# Antibody Fv mutations against a DUF982 domain-containing protein from Phyllobacterium zundukense

Target: MRNRPFPYVTIMTERVGRMHNVSSVEEAAEWLVMYWPRKHGEKLEAARRACLDCLEGTVTCTAARDAFIDAAKEADIYIRQQKV

Starting Fv, numbered sequentially along each chain: VH: EVQLVESGGGLVQPGGSLRLSCAASGYTFGNDLINWVRQAPGKGLEWVGWIDPGDGDTTYAADFKRRFTFSLDTSKSTAYLQMNSLRAEDTAVYYCAKSKKYTEFLILPMAVWGQGTLVTVSS VL: DIQLTQSPSSLSASVGDRVTITCSASQDVKMVLNWYQQKPGKAPKVLIYFFDLLQSGVPSRFSGSGSGTDFTLTISSLQPEDFATYYCQQQYSDPWTFGQGTKVEIK

The two are predicted to dock like this:
Amino acid sequence: MRNRPFPYVTIMTERVGRMHNVSSVEEAAEWLVMYWPRKHGEKLEAARRACLDCLEGTVTCTAARDAFIDAAKEADIYIRQQKV
Amino acid sequence: EVQLVESGGGLVQPGGSLRLSCAASGYTFGNDLINWVRQAPGKGLEWVGWIDPGDGDTTYAADFKRRFTFSLDTSKSTAYLQMNSLRAEDTAVYYCAKSKKYTEFLILPMAVWGQGTLVTVSS
Amino acid sequence: DIQLTQSPSSLSASVGDRVTITCSASQDVKMVLNWYQQKPGKAPKVLIYFFDLLQSGVPSRFSGSGSGTDFTLTISSLQPEDFATYYCQQQYSDPWTFGQGTKVEIK
Repeated sequence: MRNRPFPYVTIMTERVGRMHNVSSVEEAAEWLVMYWPRKHGEKLEAARRACLDCLEGTVTCTAARDAFIDAAKEADIYIRQQKV
Repeated sequence: EVQLVESGGGLVQPGGSLRLSCAASGYTFGNDLINWVRQAPGKGLEWVGWIDPGDGDTTYAADFKRRFTFSLDTSKSTAYLQMNSLRAEDTAVYYCAKSKKYTEFLILPMAVWGQGTLVTVSS
Repeated sequence: DIQLTQSPSSLSASVGDRVTITCSASQDVKMVLNWYQQKPGKAPKVLIYFFDLLQSGVPSRFSGSGSGTDFTLTISSLQPEDFATYYCQQQYSDPWTFGQGTKVEIK
């Protein structure tokens, strides 16, 4: 089961006006590897490393979430985040 | 320490059957996929398929779907590969290998491998 | 099925050389391309996963690059323990497939 939840981050999907709430490190990692709209980016690389390191237990979920937000902003798909 | 140990390889005649075992230890058996990969002498690696011990789901490469069947004994933390109607071209070292699964689509590479078991099908 | 074609099939190199191996996929595999090292008589060992992430415990002289259909494994300064066969592998789409392998031999 997912055991690394975080406050959601809303991103834009493949179509304008479609949105998805990402709310776990596992889901973020899946998006960064499987569905990301850009092939390259400094923040993308950092987010992939942070999320996978979090799944391995060496990085906090907060650090992984922050890196994912930065990657979403870099890819111009960031919408909003759940306030904590 | 996480380990996989294959056994059950040997010499078998064409048309025969053989069951390989993959005994797992050092982790919770139901959490990760068990893959089967084979390598004919002097040749490259060929993926046979995987079984998910968590729910029993399986996927096979098309060439093996009719003759090879995966199964489990969860009480022994063991996966099995049943091979039927064996042919000379099935001669290979058979590996089991573990892939960590985080979601239906996020699956890490095969990071833990057994040492393999040799199957020889002589005509 | 997605075919992976490695280049070269074999190469000879000296310790300290920079070695580059390429892997070309018949279809887009996104980032889901891994690299394995295999020594004679041993099981394969993962080096690089999701095209450019280094597996824990693997020396930093190994690196991966590329995207989509064209990928590269680089060994920046070849060491004696690096003489082996290298395989690329995709797991984006079923069935999972391997390249045919690249044998790296000592000159």

All structures and outcomes here were computed, and none was measured in a laboratory.

## Step 1: asparagine in place of VH Phe105

VH Phe105, in CDR-H3, rested against target Glu30. The mutation came out ahead of the starting design in the prediction and was kept. Asparagine retained that contact and added hydrogen bonds to target Glu30 and Tyr35, whose polar groups probably suited an amide better than a phenyl ring.

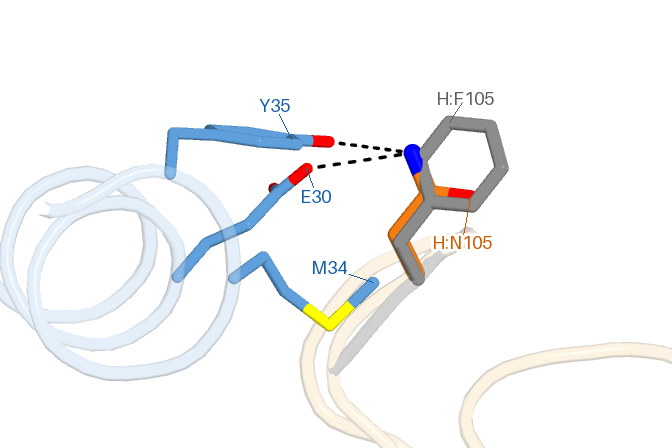
Asparagine (orange) in place of VH Phe105 (gray), with target Glu30, Met34 and Tyr35 (blue). Throughout, dashed lines are the polar contacts of just the one model drawn; some don't hold up in repeat predictions, and the text doesn't count them.

## Step 2: isoleucine in place of VL Phe50, asparagine in place of VL Leu53, leucine in place of VL Tyr92

VL Phe50 touched target Val33 and Leu52 and made a backbone hydrogen bond with Arg48. VL Leu53 grazed target Arg48, Arg49 and Leu52, while VL Tyr92 lay against Met34. The prediction put this variant behind the best design so far, and it was dropped. The Arg48 bond disappeared and leucine scarcely reached Met34, losses that may have outweighed new hydrogen bonds elsewhere.

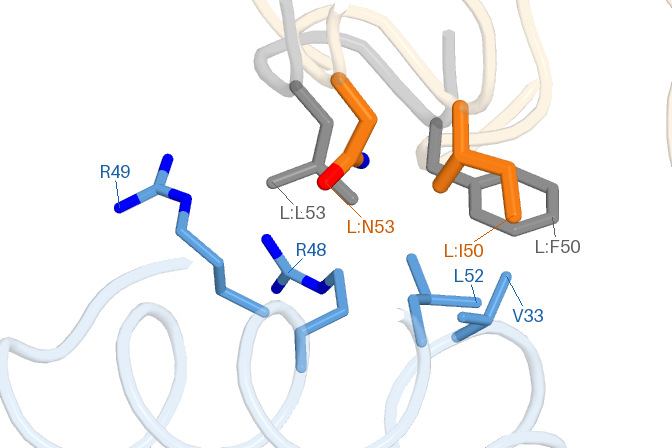
The mutations at VL 50 and 53, with target Val33, Arg48, Arg49 and Leu52.

## Step 3: arginine in place of VH Thr103 and VL Lys30

VH Thr103 touched target Glu26 and hydrogen-bonded to Glu30; VL Lys30 had a backbone hydrogen bond with target Lys39. The pair came out ahead and was carried forward. VH Arg103 spanned target Glu26, Glu27 and Glu30, forming a salt bridge with the last, and VL Arg30 bonded to the target's Trp36 backbone. Positive charge plausibly suited the acidic patch, although neither mutation was tested alone.

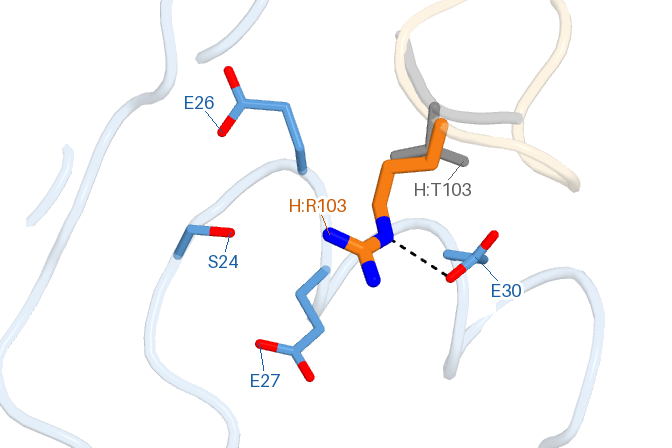
Arginine in place of VH Thr103, with target Ser24, Glu26, Glu27 and Glu30.

## Step 4: aspartate in place of VH Tyr102, isoleucine in place of VH Leu108

VH Tyr102 lay against target Glu26 and Leu55, and VH Leu108 brushed Leu52. The variant fell far behind and was discarded. It could not be placed reliably on the target. Losing the ring while putting negative charge near Glu26 was a possible cause.

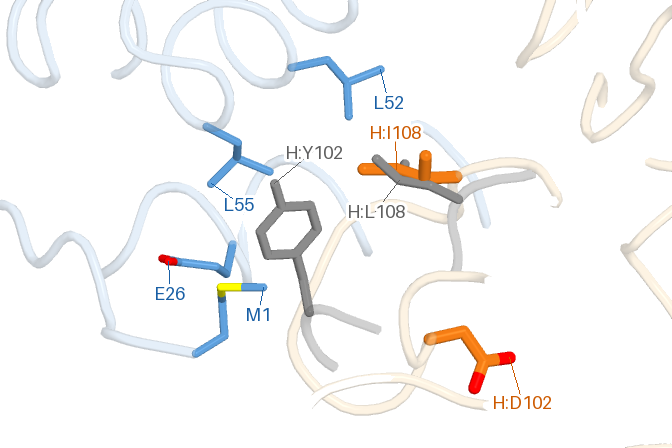
The mutations at VH 102 and 108, overlaid on the earlier pose, with target Glu26, Leu52 and Leu55.

## Step 5: phenylalanine in place of VH Asn105, isoleucine in place of VL Val29, lysine in place of VL Arg30

VH Asn105 touched target Glu30 and Met34 and bonded to Tyr35, VL Arg30 bonded to target Trp36, and VL Val29 had no stable contact. This combination came out behind and was not kept. Its two reversions removed the hydrogen bonds to Tyr35 and Trp36, probably contributing to the decline.

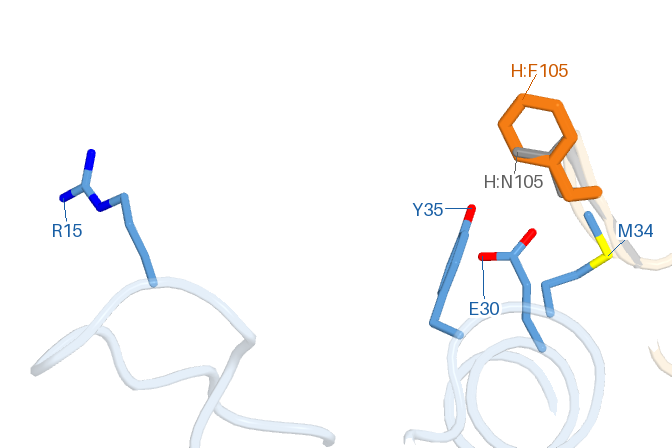
Phenylalanine in place of VH Asn105, with target Glu30, Met34 and Tyr35.

## Step 6: proline in place of VL Val32

VL Val32, in CDR-L1, only skimmed target Val33 and Met34. The variant finished about level with the best design so far, which stood. Proline settled against Met34, but lost contacts elsewhere, including a salt bridge from VL Asp52 to target Arg49, may have offset this.

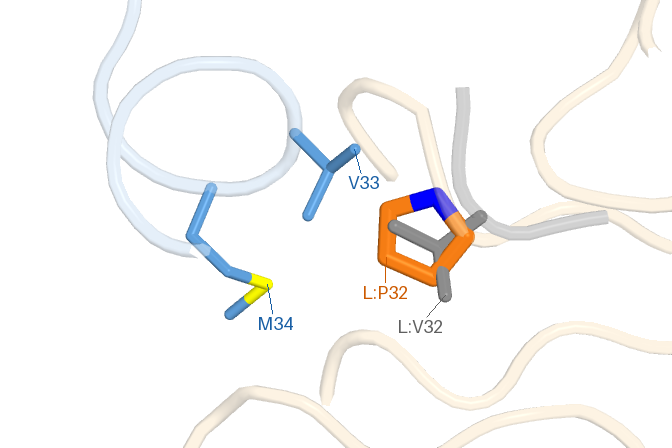
Proline in place of VL Val32, with target Val33 and Met34.

## Step 7: leucine in place of VH Arg103, methionine in place of VH Leu106, phenylalanine in place of VL Leu53

VH Arg103 paired with target Glu30, VH Leu106 touched target Glu26, Ala29 and Glu30, and VL Leu53 met target Arg49 and Leu52. These mutations came out behind and were dropped. Leucine covered the same glutamates as arginine without a salt bridge, suggesting that charge mattered. Methionine lost Glu26, while phenylalanine gained Arg48.

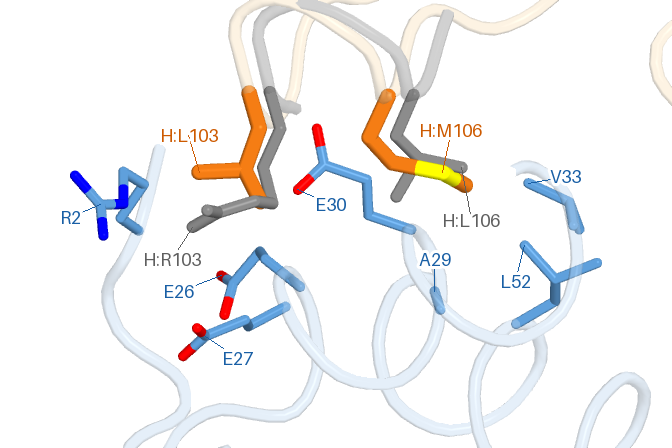
The mutations at VH 103 and 106, with target Glu26, Glu27, Ala29 and Glu30.

## Step 8: tyrosine in place of VH Asn105, lysine in place of VL Arg30

The original residues hydrogen-bonded to target Tyr35 and Trp36, respectively. The prediction placed their replacements far behind, and both were discarded. Despite its hydroxyl, tyrosine made no bond to Tyr35, and lysine found no lasting partner. The contacts did not explain why the decline exceeded that of step 5.

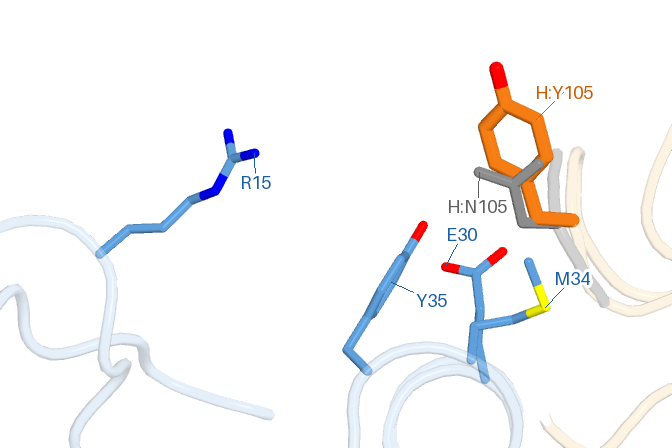
Tyrosine in place of VH Asn105, with target Glu30, Met34 and Tyr35.

## Step 9: tryptophan in place of VH Tyr102, asparagine in place of VL Asp28

VH Tyr102 contacted target Glu26 and Leu55, and VL Asp28 formed a salt bridge with target Lys39. Far behind in the prediction, this pair was rejected. Tryptophan kept both contacts, but neutral asparagine lost Lys39, and links to target Glu56 and Arg49 vanished elsewhere. Either the missing charge or the bulkier ring could have been responsible.

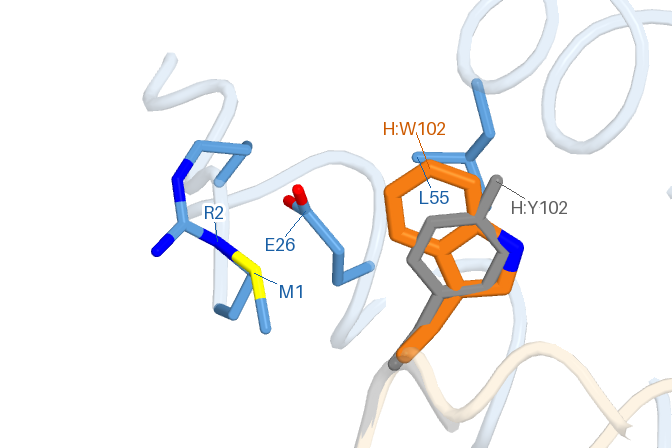
Tryptophan in place of VH Tyr102, with target Glu26 and Leu55.

## Step 10: aspartate in place of VH Lys101, serine in place of VH Arg103, glycine in place of VL Leu53

VH Lys101 grazed target Met1, VH Arg103 lay across the three glutamates, and VL Leu53 touched target Arg49 and Leu52. The variant came out far behind and was dropped. Its binding position was uncertain, perhaps because CDR-H3 had become more negative opposite an acidic surface.

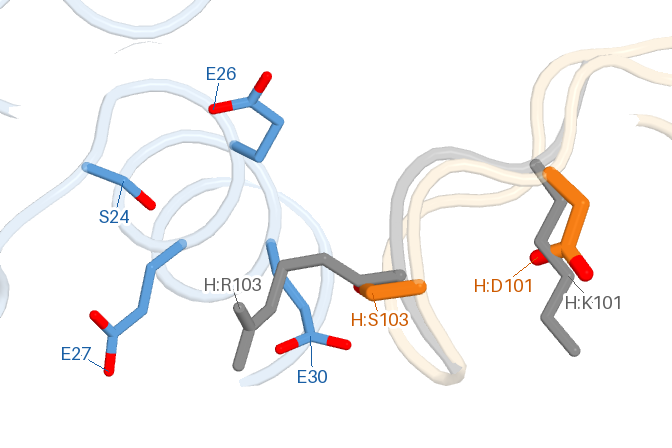
The mutations at VH 101 and 103, overlaid on the earlier pose, with target Glu26, Glu27 and Glu30.

## Step 11: proline in place of VH Arg103, lysine in place of VL Tyr49

VH Arg103 paired with target Glu30, and the framework residue VL Tyr49 hydrogen-bonded to target Glu56. This pair ended far behind and was set aside. Lysine gained a salt bridge to Glu56, but proline touched only Glu26, and VH Asn105 lost its Tyr35 bond and its packing. Proline may have distorted the loop as well as removing charge.

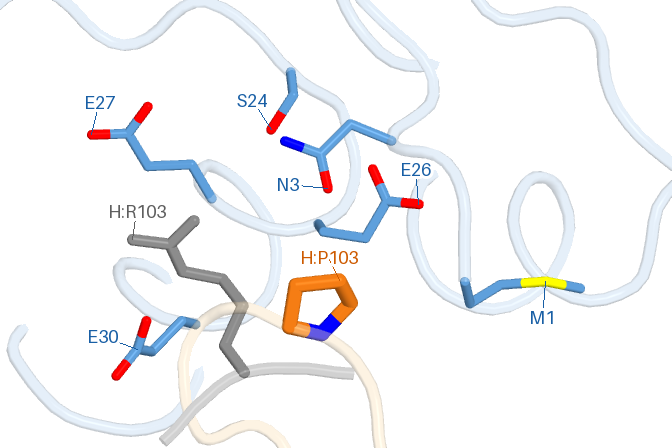
Proline in place of VH Arg103, with target Glu26, Glu27 and Glu30.

## Step 12: phenylalanine in place of VL Met31, proline in place of VL Val32, alanine in place of VL Phe51

VL Met31 touched target Leu44 and Arg48, VL Val32 skimmed target Val33 and Met34, and VL Phe51 met target Arg48. The trio came out ahead and became the best design so far. VL Phe31 added target Val33 and Lys39 to methionine's contacts, proline packed against Val33 and Met34, and alanine made no stable contact. Proline alone had changed little, so the gain probably required at least one other mutation.

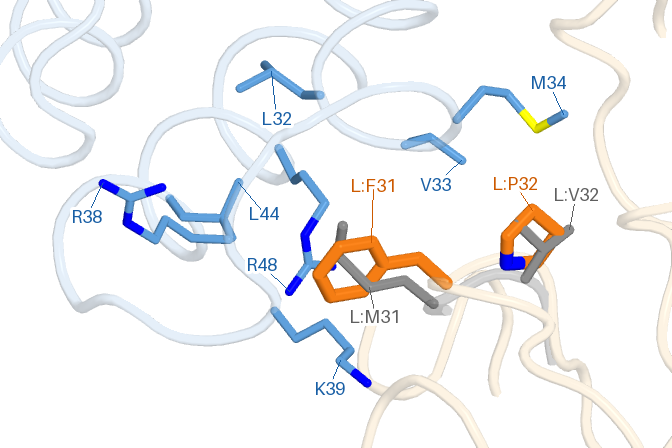
The mutations at VL 31 and 32, with target Val33, Met34, Lys39, Leu44 and Arg48.

## Step 13: glycine in place of VH Arg103, phenylalanine in place of VH Asn105, serine in place of VL Gln91

The two VH residues held target Glu30 and Tyr35, whereas VL Gln91 had no regular partner. The prediction left this variant far behind, and it was discarded. Glycine hardly reached Glu26 and phenylalanine touched only Glu30, so losing the salt bridge and hydrogen bonds together was the likely cause.

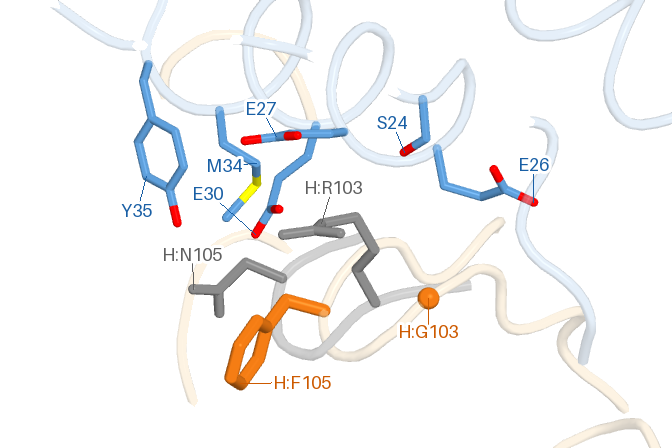
The mutations at VH 103 and 105, with target Glu26, Glu30, Met34 and Tyr35.

## Step 14: aspartate in place of VH Leu108

VH Leu108 made only glancing contact with target Leu52. The mutation came out behind and was not kept. Aspartate lost that contact, and VL Pro32 lost target Val33. A charge was probably unwelcome beside this nonpolar surface.

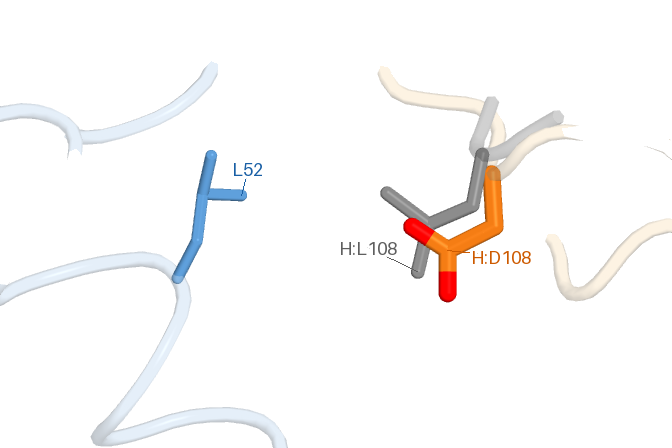
Aspartate in place of VH Leu108, with target Leu52.

## Step 15: threonine in place of VH Asp55, glutamate in place of VH Asp57, alanine in place of VH Ser99

None of these residues consistently touched the target. The variant came out roughly even and was not adopted. The replacements also stayed clear of the target, which probably explained the small effect.

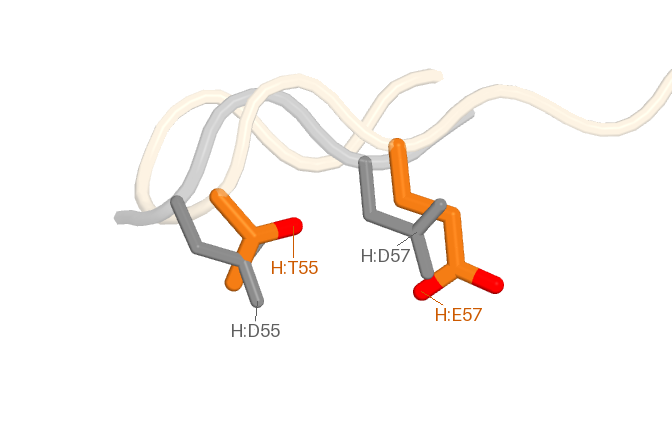
The mutations at VH 55 and 57, with no target residue near enough to draw.

## Step 16: asparagine in place of VH Arg103, tryptophan in place of VL Pro32, glutamine in place of VL Asp52

VH Arg103 paired with target Glu30, and VL Pro32 touched target Val33 and Met34. VL Asp52 paired with target Arg48, although it lay near the like-charged Glu45. Together the mutations came out far behind and were dropped. No dependable pose emerged, possibly because two salt-bridging charges were removed and a bulky ring added.

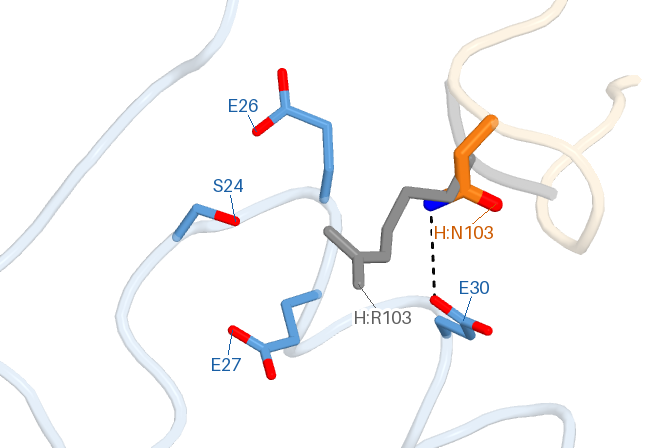
Asparagine in place of VH Arg103, overlaid on the earlier pose, with target Glu26, Glu27 and Glu30.

## The final design and the target's preferences

The design from step 12 was best overall, far ahead of the start in the prediction and with a confidently modelled interface. It carried VH Arg103 and Asn105 and VL Arg30, Phe31, Pro32 and Ala51.

Final Fv: VH: EVQLVESGGGLVQPGGSLRLSCAASGYTFGNDLINWVRQAPGKGLEWVGWIDPGDGDTTYAADFKRRFTFSLDTSKSTAYLQMNSLRAEDTAVYYCAKSKKYRENLILPMAVWGQGTLVTVSS VL: DIQLTQSPSSLSASVGDRVTITCSASQDVRFPLNWYQQKPGKAPKVLIYFADLLQSGVPSRFSGSGSGTDFTLTISSLQPEDFATYYCQQQYSDPWTFGQGTKVEIK

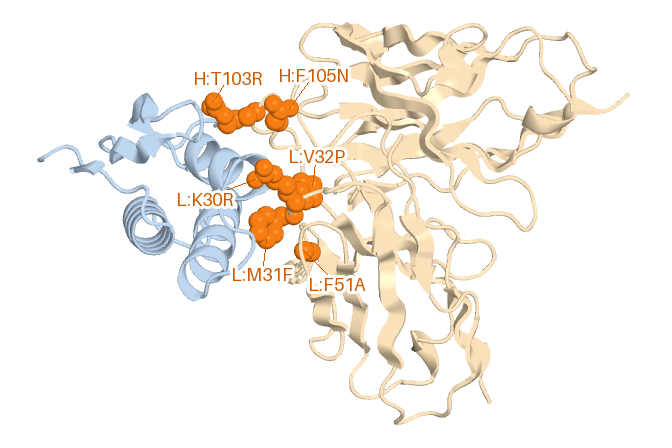
The final complex, with the target pale blue, the binder pale orange and mutated side chains as orange spheres.

Opposite target Glu26, Glu27 and Glu30, the predictions favored a long, positive side chain at VH 103, flanked by Tyr102 and Leu106. At VH 105 they favored a small amide able to bond to target Tyr35.

Around target Val33, Met34, Leu44 and Leu52, they favored nonpolar packing from VL Phe31, Pro32, Phe50 and Tyr92. Polar support came from VL Arg30 at the target's Trp36 backbone and VL Asp52 at target Arg48.

The predictions disfavored added negative charge in CDR-H3, aromatic rings at VH 105 and uncharged residues at VH 103, although most of these mutations were tested only in combination.